A helical minibinder against an SRPBCC domain-containing protein from Flammeovirga

A site that mixes aromatic rings with exposed backbone and charged loops poses a double problem: a binder must cover the nonpolar surface without leaving buried polar groups unpaired. The SRPBCC domain-containing protein from Flammeovirga presented such a site to a minibinder of 63 residues. All structures and effects on binding described here came from computational prediction, not from laboratory measurement.

Target sequence: MKIIVEENIPLGQEKLWEVITHIDHLHQWFFKEVQSFQLEIGFTTVFDVQSNTRTFPHRWEVIDINRDTSYTLKWEYDGYIGTSTLQFSIKAVSNQESIITVIADGIDSFPQDIEEFKPESCRAGWNYFIKERLKPYTITLK

Starting binder sequence: MTLDELAEDFGKYMAEEPDEEKAANIFRQFLLLLGVTDPEEIEELAEIFLEGYREERRRRARQ

This is the structural model for those sequences.
């Protein structure tokens, strides 16, 4: 199952590429818990996403790169059976505007006996990260 | 941002959805994508989500 989210971002392609690949930027709009990030195929990082009372281990592996255009993460959780992929892609609209596309795939590989999983929930979550986290952040960078 | 802060913020984001139970259900399912599958943890975070959701709907009603 593949979920696609797309949004116009008021930032040129090269600058947006920095925003989605450099750890200092990822800390601002994505996950502050990310310990390290290097854009190299095979690079792996683990980090703990935290609530007030618990931690949730995450593992990323960079599995594909098209420099300045797209990269793909394999996303896993320690103690979990299941794997998903997340691809970020950029297409330039102008020197000061781009379209970001997010493709989440493999979400049906996760345990589904808890509740029937709905694609709209995945789409809502990625729309939140892109429209409410990434986009407002990029506006502060103009 | 902790999951507690994300829950509250996501709740405010979902405030345009008038069906509170639908909004909460969307969030519960998104937690599965973040590796949160224990029902007790899901409901604890969903309560925080609902606090943000309800606060934002009240704020918009004052406009």
């Amino acid at each position: 199952m593949k979920i696609i989210v797309e949004e116009n971002i008021p930032l040129g392609q090269e600058k947006l590429w920095e925003v989605i690949t450099h750890i200092d930027h990822l800390h601002q709009w994505f996950f502050k818990e990310v310990q390290s990030f290097q854009l190299e195929i095979g690079f792996t990082t683990v980090f703990d996403v935290q609530s007030n009372t618990r931690t949730f281990p995450h593992r990323w592996e960079v599995i594909d790169i098209n420099r300045d255009t797209s990269y793909t993460l394999k996303w896993e959780y320690d103690g979990y059976i299941g794997t998903s992929t997340l691809q970020f892609s950029i297409k330039a609209v102008s020197n000061q505007e781009s379209i970001i596309t997010v493709i989440a795939d493999g979400i049906d590989s996760f345990p589904q006996d808890i509740e029937e999983f709905k694609p709209e929930s995945c789409r809502a979550g990625w729309n939140y990260f892109i429209k409410e986290r990434l986009k407002p952040y990029t506006i502060t960078l103009k | 941002m902790t999951l507690d802060e994300l829950a509250e913020d996501f709740g405010k984001y979902m405030a345009e959805e008038p069906d509170e139970e639908k909004a909460a259900n969307i969030f519960r399912q998104f937690l599965l994508l973040l590796g949160v599958t224990d029902p007790e943890e899901i409901e604890e975070l969903a309560e925080i989500f609902l606090e943000g959701y309800r606060e934002e709907r009240r704020r918009r009603a004052r406009q």

Each mutant was made from, and compared with, the best design so far, called the reference. Initially this was the starting binder. All changes were in the binder.

The first mutant was Q29E+G35R. In helix 2, Q29 had hydrogen-bonded to target S121 and the backbone of target E116 and K118, while lying against F117. G35, in the following loop, had grazed target F56, Y77 and Y80. Predicted affinity decreased sharply, and no reliable bound structure emerged. Glutamate cannot donate hydrogen bonds as glutamine does, and arginine adds bulk and charge to the loop, so either change could have been responsible.

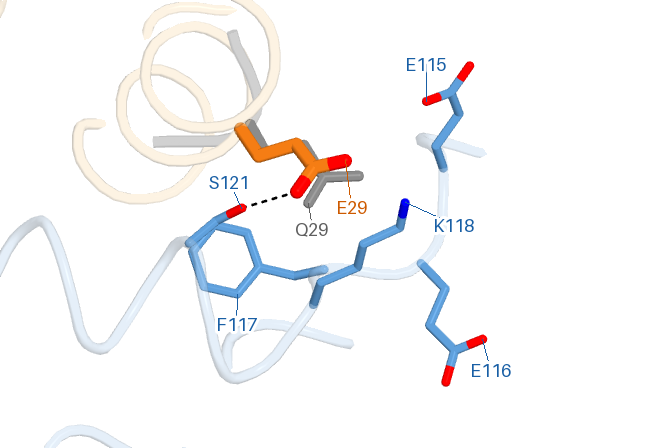
Q29E beside target E116, F117, K118 and S121, with the old side chain in gray, the new one in orange and target residues in blue. Throughout, dashed lines are the polar contacts of just the one model drawn; the description keeps to bonds found in a majority of the models.

D4E+F30M altered two helices. D4 in helix 1 had touched target S51 and hydrogen-bonded to N52, while F30 in helix 2 had rested on G125 and F129 of a target helix. This mutant came out far behind in the prediction, with its placement uncertain. A glycine leaves a flat patch on a helix, which may suit a ring better than flexible methionine, although the two changes were not separated.

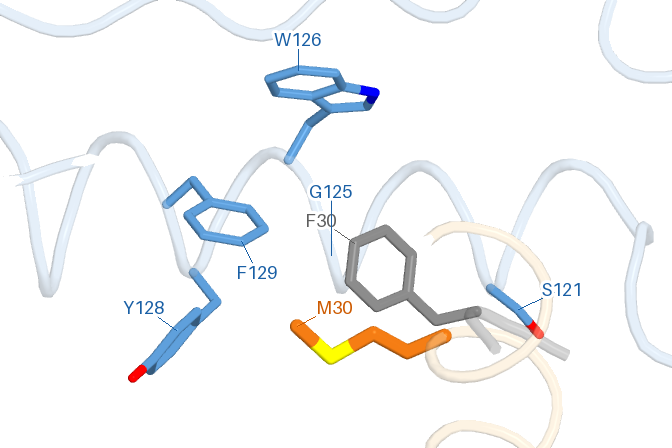
F30M near target G125, W126, Y128 and F129.

F30T+L34K replaced the same ring together with L34, whose backbone had hydrogen-bonded to target H58 from the end of helix 2. Computed binding went down steeply, and the binder could not be positioned with confidence. Exchanging two hydrophobic side chains for polar ones probably made this face of the helix costlier to bury.

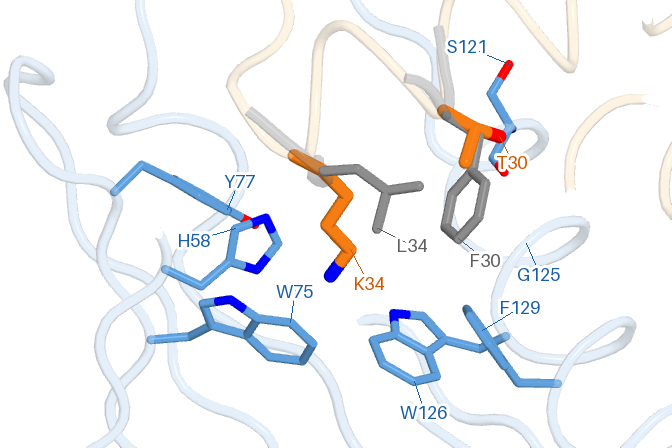
L34K and F30T, laid onto the reference pose, near target H58, Y77, G125 and F129.

Q29M changed only the glutamine that had bonded to target E116, K118 and S121. The mutant was expected to be a much weaker binder, and no dependable contacts could be assigned. Methionine has a similar reach but lacks the amide, so it may have covered polar groups without satisfying them.

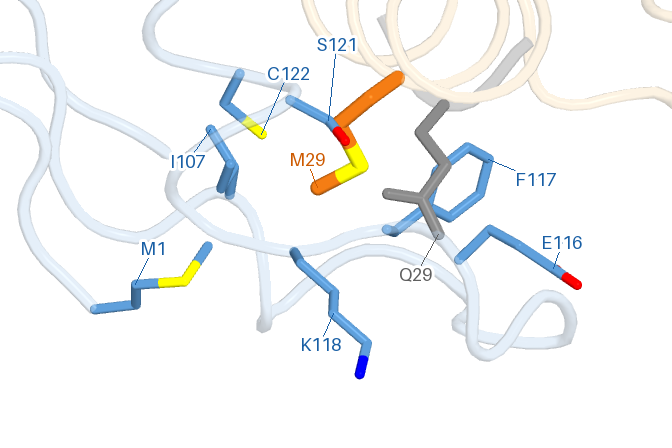
Q29M among target E116, F117, K118, S121 and C122.

L34Q put an amide side chain on the residue whose backbone had met target H58. Predicted affinity decreased greatly, leaving no well-defined complex. The backbone bond does not explain this, since glutamine could also make it. Leucine more likely supplied nonpolar bulk that supported the interface or the binder's own fold.

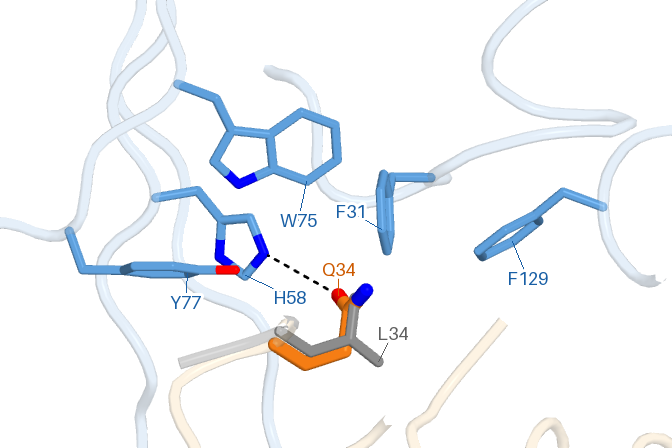
L34Q near target F31, H58, W75, Y77 and F129.

N25K+G35W involved two marginal contacts: N25 in helix 2 had brushed target S121, and G35 had lain at the edge of target F56, Y77 and Y80. In the prediction the pair came out far behind, without a settled binding geometry. Tryptophan may have strained a turn suited to glycine, though the lysine could also have contributed.

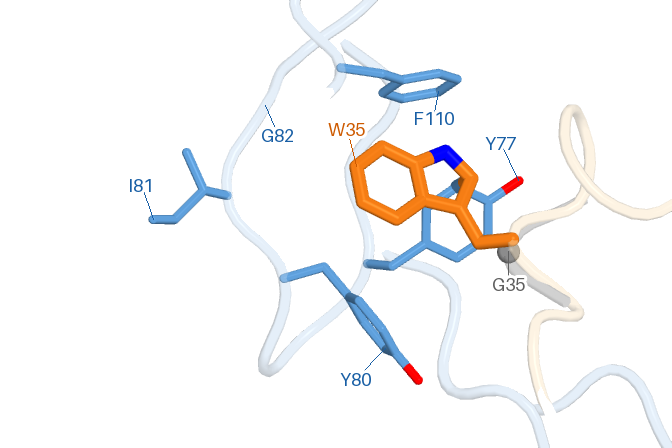
G35W near target Y77, Y80, I81 and F110.

L45Q changed a helix 3 leucine that had only just reached target S51. Computed binding went down. The glutamine kept that faint contact, and binder I26 gained one with target E120. These contacts did not account for the loss, which may have reflected poorer packing within the binder.

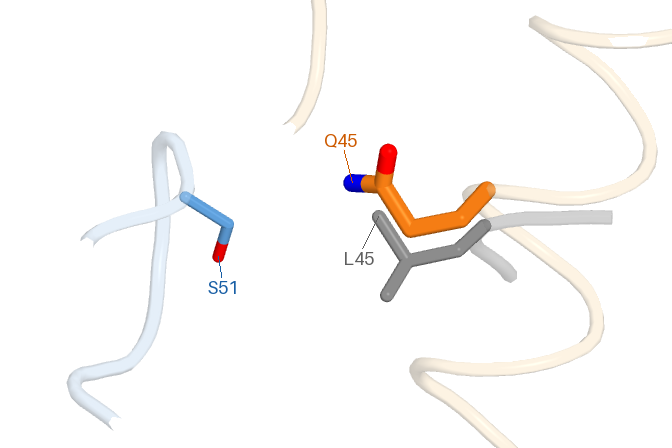
L45Q beside target S51.

M1F+Q29D+F30V+T37V combined changes at Q29 and F30, which had faced target S121 and G125 respectively, with changes in two loops. There M1 had leaned on target R133, and T37 on target Y80. A far weaker binder was expected, and its orientation was unresolved. Aspartate and valine are both shorter and poorer helix formers than the residues they replaced in helix 2, but no single change could be blamed.

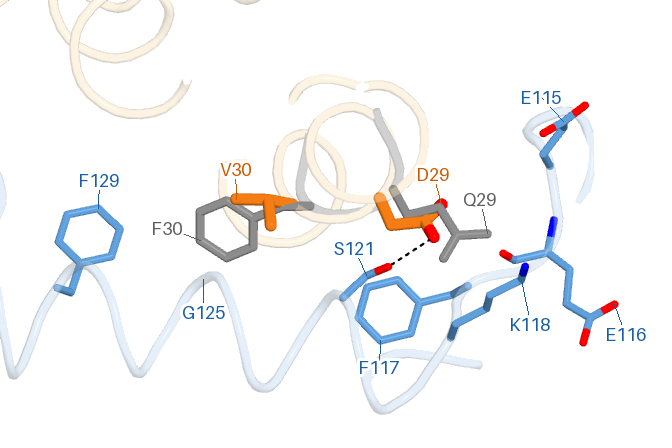
Q29D and F30V near target E116, K118, S121, G125 and F129.

F30L, on its own, exchanged the ring that had covered target G125 and F129 for a branched aliphatic group. There was a large decrease in predicted affinity, and no trustworthy arrangement of the two chains. Hydrophobicity alone was apparently insufficient here, and the size and flat face of phenylalanine probably mattered.

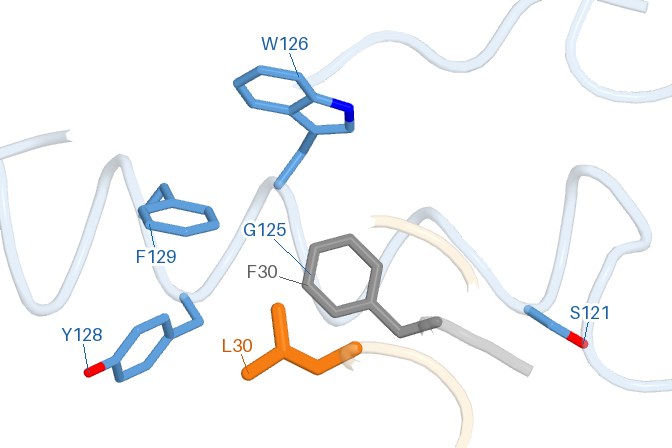
F30L facing target G125, W126, Y128 and F129.

L3F+L6I+F30L+L34T joined that change to three others. In helix 1, L3 had contacted target V49, Q50, S51 and F56, and L6 had met target Y128 and F129. In helix 2, L34 had supplied the backbone bond to target H58. Computed binding went down heavily, and the new contacts were indeterminate. Because F30L alone had done comparable damage, the result said little about its companions.

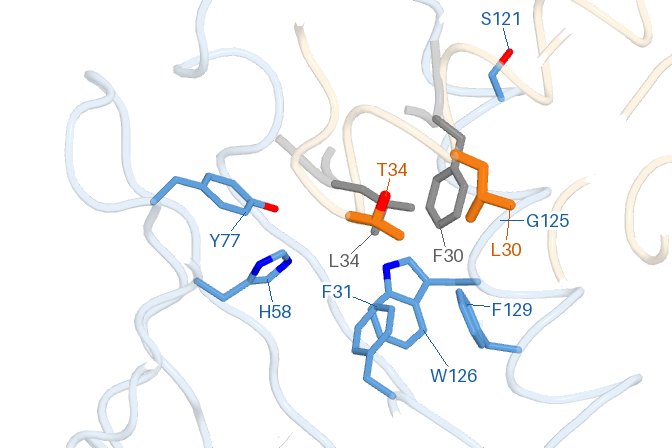
L34T and F30L near target H58, Y77, G125 and F129.

L3I+Q29V placed beta-branched residues where L3 had nestled against target V49 and F56 and where Q29 had bonded to target E116, K118 and S121. The mutant came out well behind in the prediction, with no convincing docked structure. Valine offers no polar partner and is a poor fit for helices, although the isoleucine may have shared responsibility.

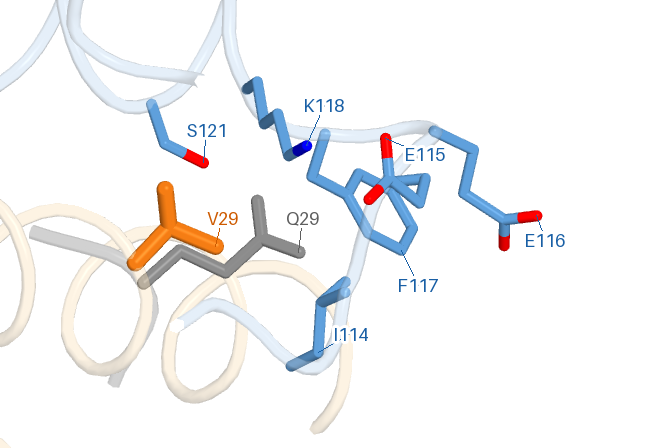
Q29V beside target E116, F117, K118 and S121.

Q29G removed the side chain that had lain on target F117 and made those same hydrogen bonds. Predicted affinity increased, and this mutant became the reference. G29 only skimmed target F117 and S121. Binder I26 traded its packing against target S121 for a backbone hydrogen bond to it and reached target E120, while binder D38 met target R54. The glutamine's bonds were thus dispensable. Removing the side chain may have let helix 2 settle differently, whereas methionine had kept the bulk without the polar pairing.

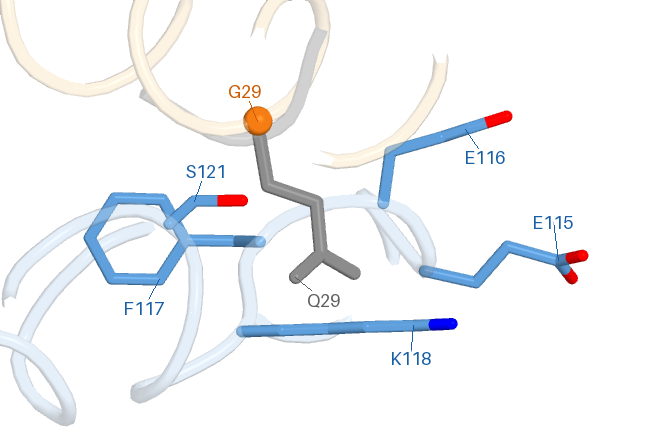
Q29G beside target E116, F117, K118 and S121.

L3F+D4E+L33I+E44R was built on Q29G. L3 had sat against target V49, Q50, S51 and F56, and D4 had bonded to target N52. In helix 2, L33 had touched target I107, F117 and C122, with a backbone bond to target Y77, while E44 in helix 3 had grazed target T53. Computed binding went up, and all four changes entered the reference.

F3 lay against target V49, S51 and F56 and preserved a backbone-to-backbone bond with Q50. E4 bonded to target N52 only through that residue's backbone. I33 kept the bond to target Y77 and contacted S121 and C122, while R44 remained peripheral. Binder M1 gained target F129 and binder F30 gained target W126, although binder L6 lost target F129 and binder D9 lost its hydrogen bond to target Y128. Aromatic packing at position 3 may have helped, but the gain belonged to the set.

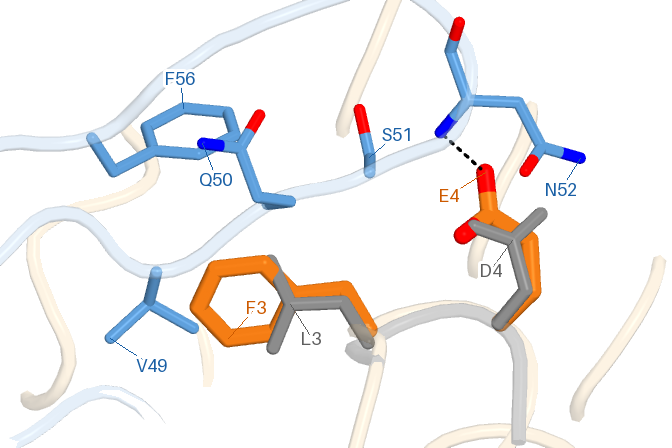
L3F and D4E against target V49, Q50, S51, N52 and F56.

In D9M+N25V+G29H+F30N, the outgoing D9 had touched target Y128 from helix 1, N25 had touched target F117, and G29 had scarcely reached target S121. F30 had covered target G125, W126 and F129. The mutant was expected to be a far weaker binder, and its position on the target was unclear. A small amide in place of the ring was a plausible cause, as was refilling position 29.

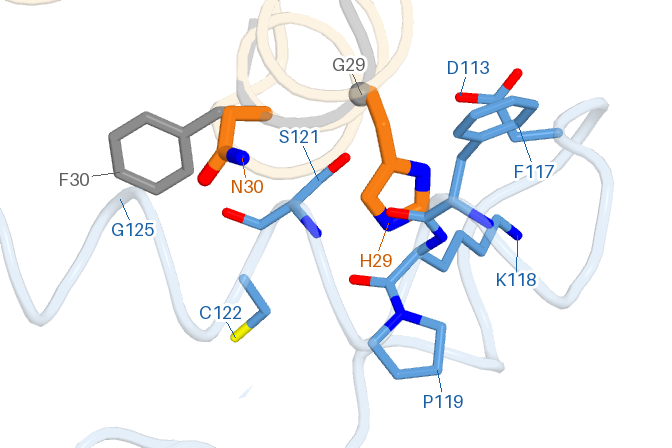
F30N and G29H, superimposed on the reference pose, near target F117, K118, S121 and G125.

I26R+R44Q replaced the helix 2 isoleucine that had contacted target E120 and bonded through its backbone to target S121, along with the arginine that had brushed target S51, N52 and T53. It came out ahead in the prediction and became the reference. R26 retained the backbone bond and rested on target A124, while Q44 barely reached target T53. Binder T2 and R28 gained contacts with target Q50 and E116 respectively, and binder E4 added a bond to the target N52 side chain. Binder I33 lost target S121, binder D38 its salt bridge to target R54, and binder E41 its bond to target S51. Arginine's long aliphatic stem may suit the small alanine, but this mixed exchange offered no clear explanation.

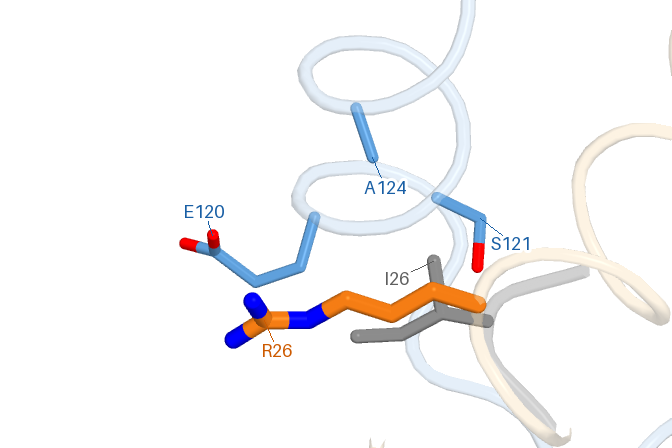
I26R beside target E120, S121 and A124.

N25D+I33F changed residues that had lain against target E116 and C122 respectively, with I33 also holding the backbone bond to target Y77. Predicted affinity decreased sharply. F33 kept that bond and reached target W75, I107, C122 and W126, while D25 only grazed target S121. However, the backbone bond of binder L34 moved from target H58 to Y77, and binder R28 and T37 lost target E116 and Y80. The larger ring may have displaced the helix end, or the aspartate may have been repelled by target E116.

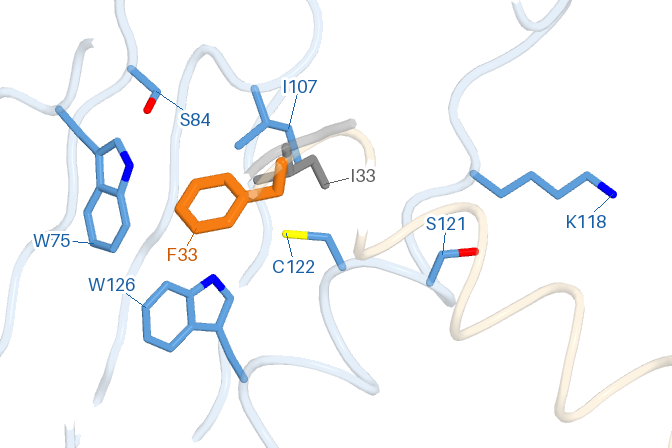
I33F among target W75, I107, C122 and W126.

F10L+R26Y+F30W+E41A spanned all three helices. F10 had covered target A124, G125 and Y128, R26 had met target S121 and A124, and F30 had lain on target G125, W126 and F129. E41 had formed a hydrogen bond with target T53 and a salt bridge with target R54. Computed binding went down by a wide margin, and no credible complex was obtained. Tryptophan may have been too large, but losing the F10 ring or the salt bridge could equally have mattered.

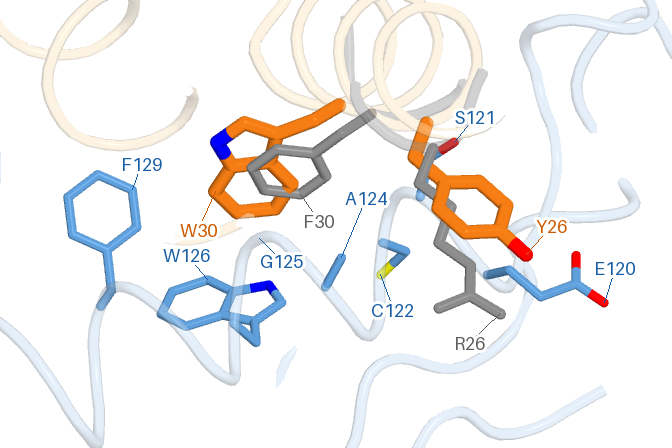
F30W and R26Y near target S121, A124, G125, W126 and F129.

The best design overall was therefore the I26R+R44Q mutant, which differed from the start by L3F+D4E+I26R+Q29G+L33I+E44Q. It was expected to be a much stronger binder than the starting design, and its interface was modelled with confidence.

Final binder sequence: MTFEELAEDFGKYMAEEPDEEKAANRFRGFLLILGVTDPEEIEQLAEIFLEGYREERRRRARQ

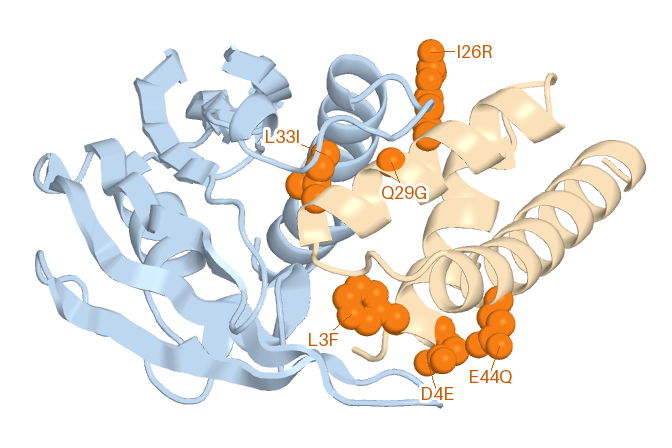
The whole final complex, with the target in pale blue, the binder in pale orange and side chains that differ from the start as orange spheres.

The predictions favored a binder that laid aromatic rings along the target helix running through G125, Y128 and F129. Binder F10, Y13 and F30 filled this role, with the clearest evidence for phenylalanine at 30, where even leucine fell far short. On the same binder helix, they favored glycine at 29 over glutamine or methionine, leucine at 34, and a moderately sized aliphatic residue at 33, with the backbone at 32 to 34 bonding to target Y80, Y77 and H58. Around this core, binder F3 and E4 engaged the target from V49 to N52, R26 rested on target A124, and E41 paired with target R54, although none of these four was tested alone.

The single changes argued against giving up the ring at 30, placing methionine at 29, or making leucine 34 or 45 polar. Less certainly, the combined changes argued against acidic or branched residues at 29, bulky replacements for glycine 35, and phenylalanine at 33 together with aspartate at 25.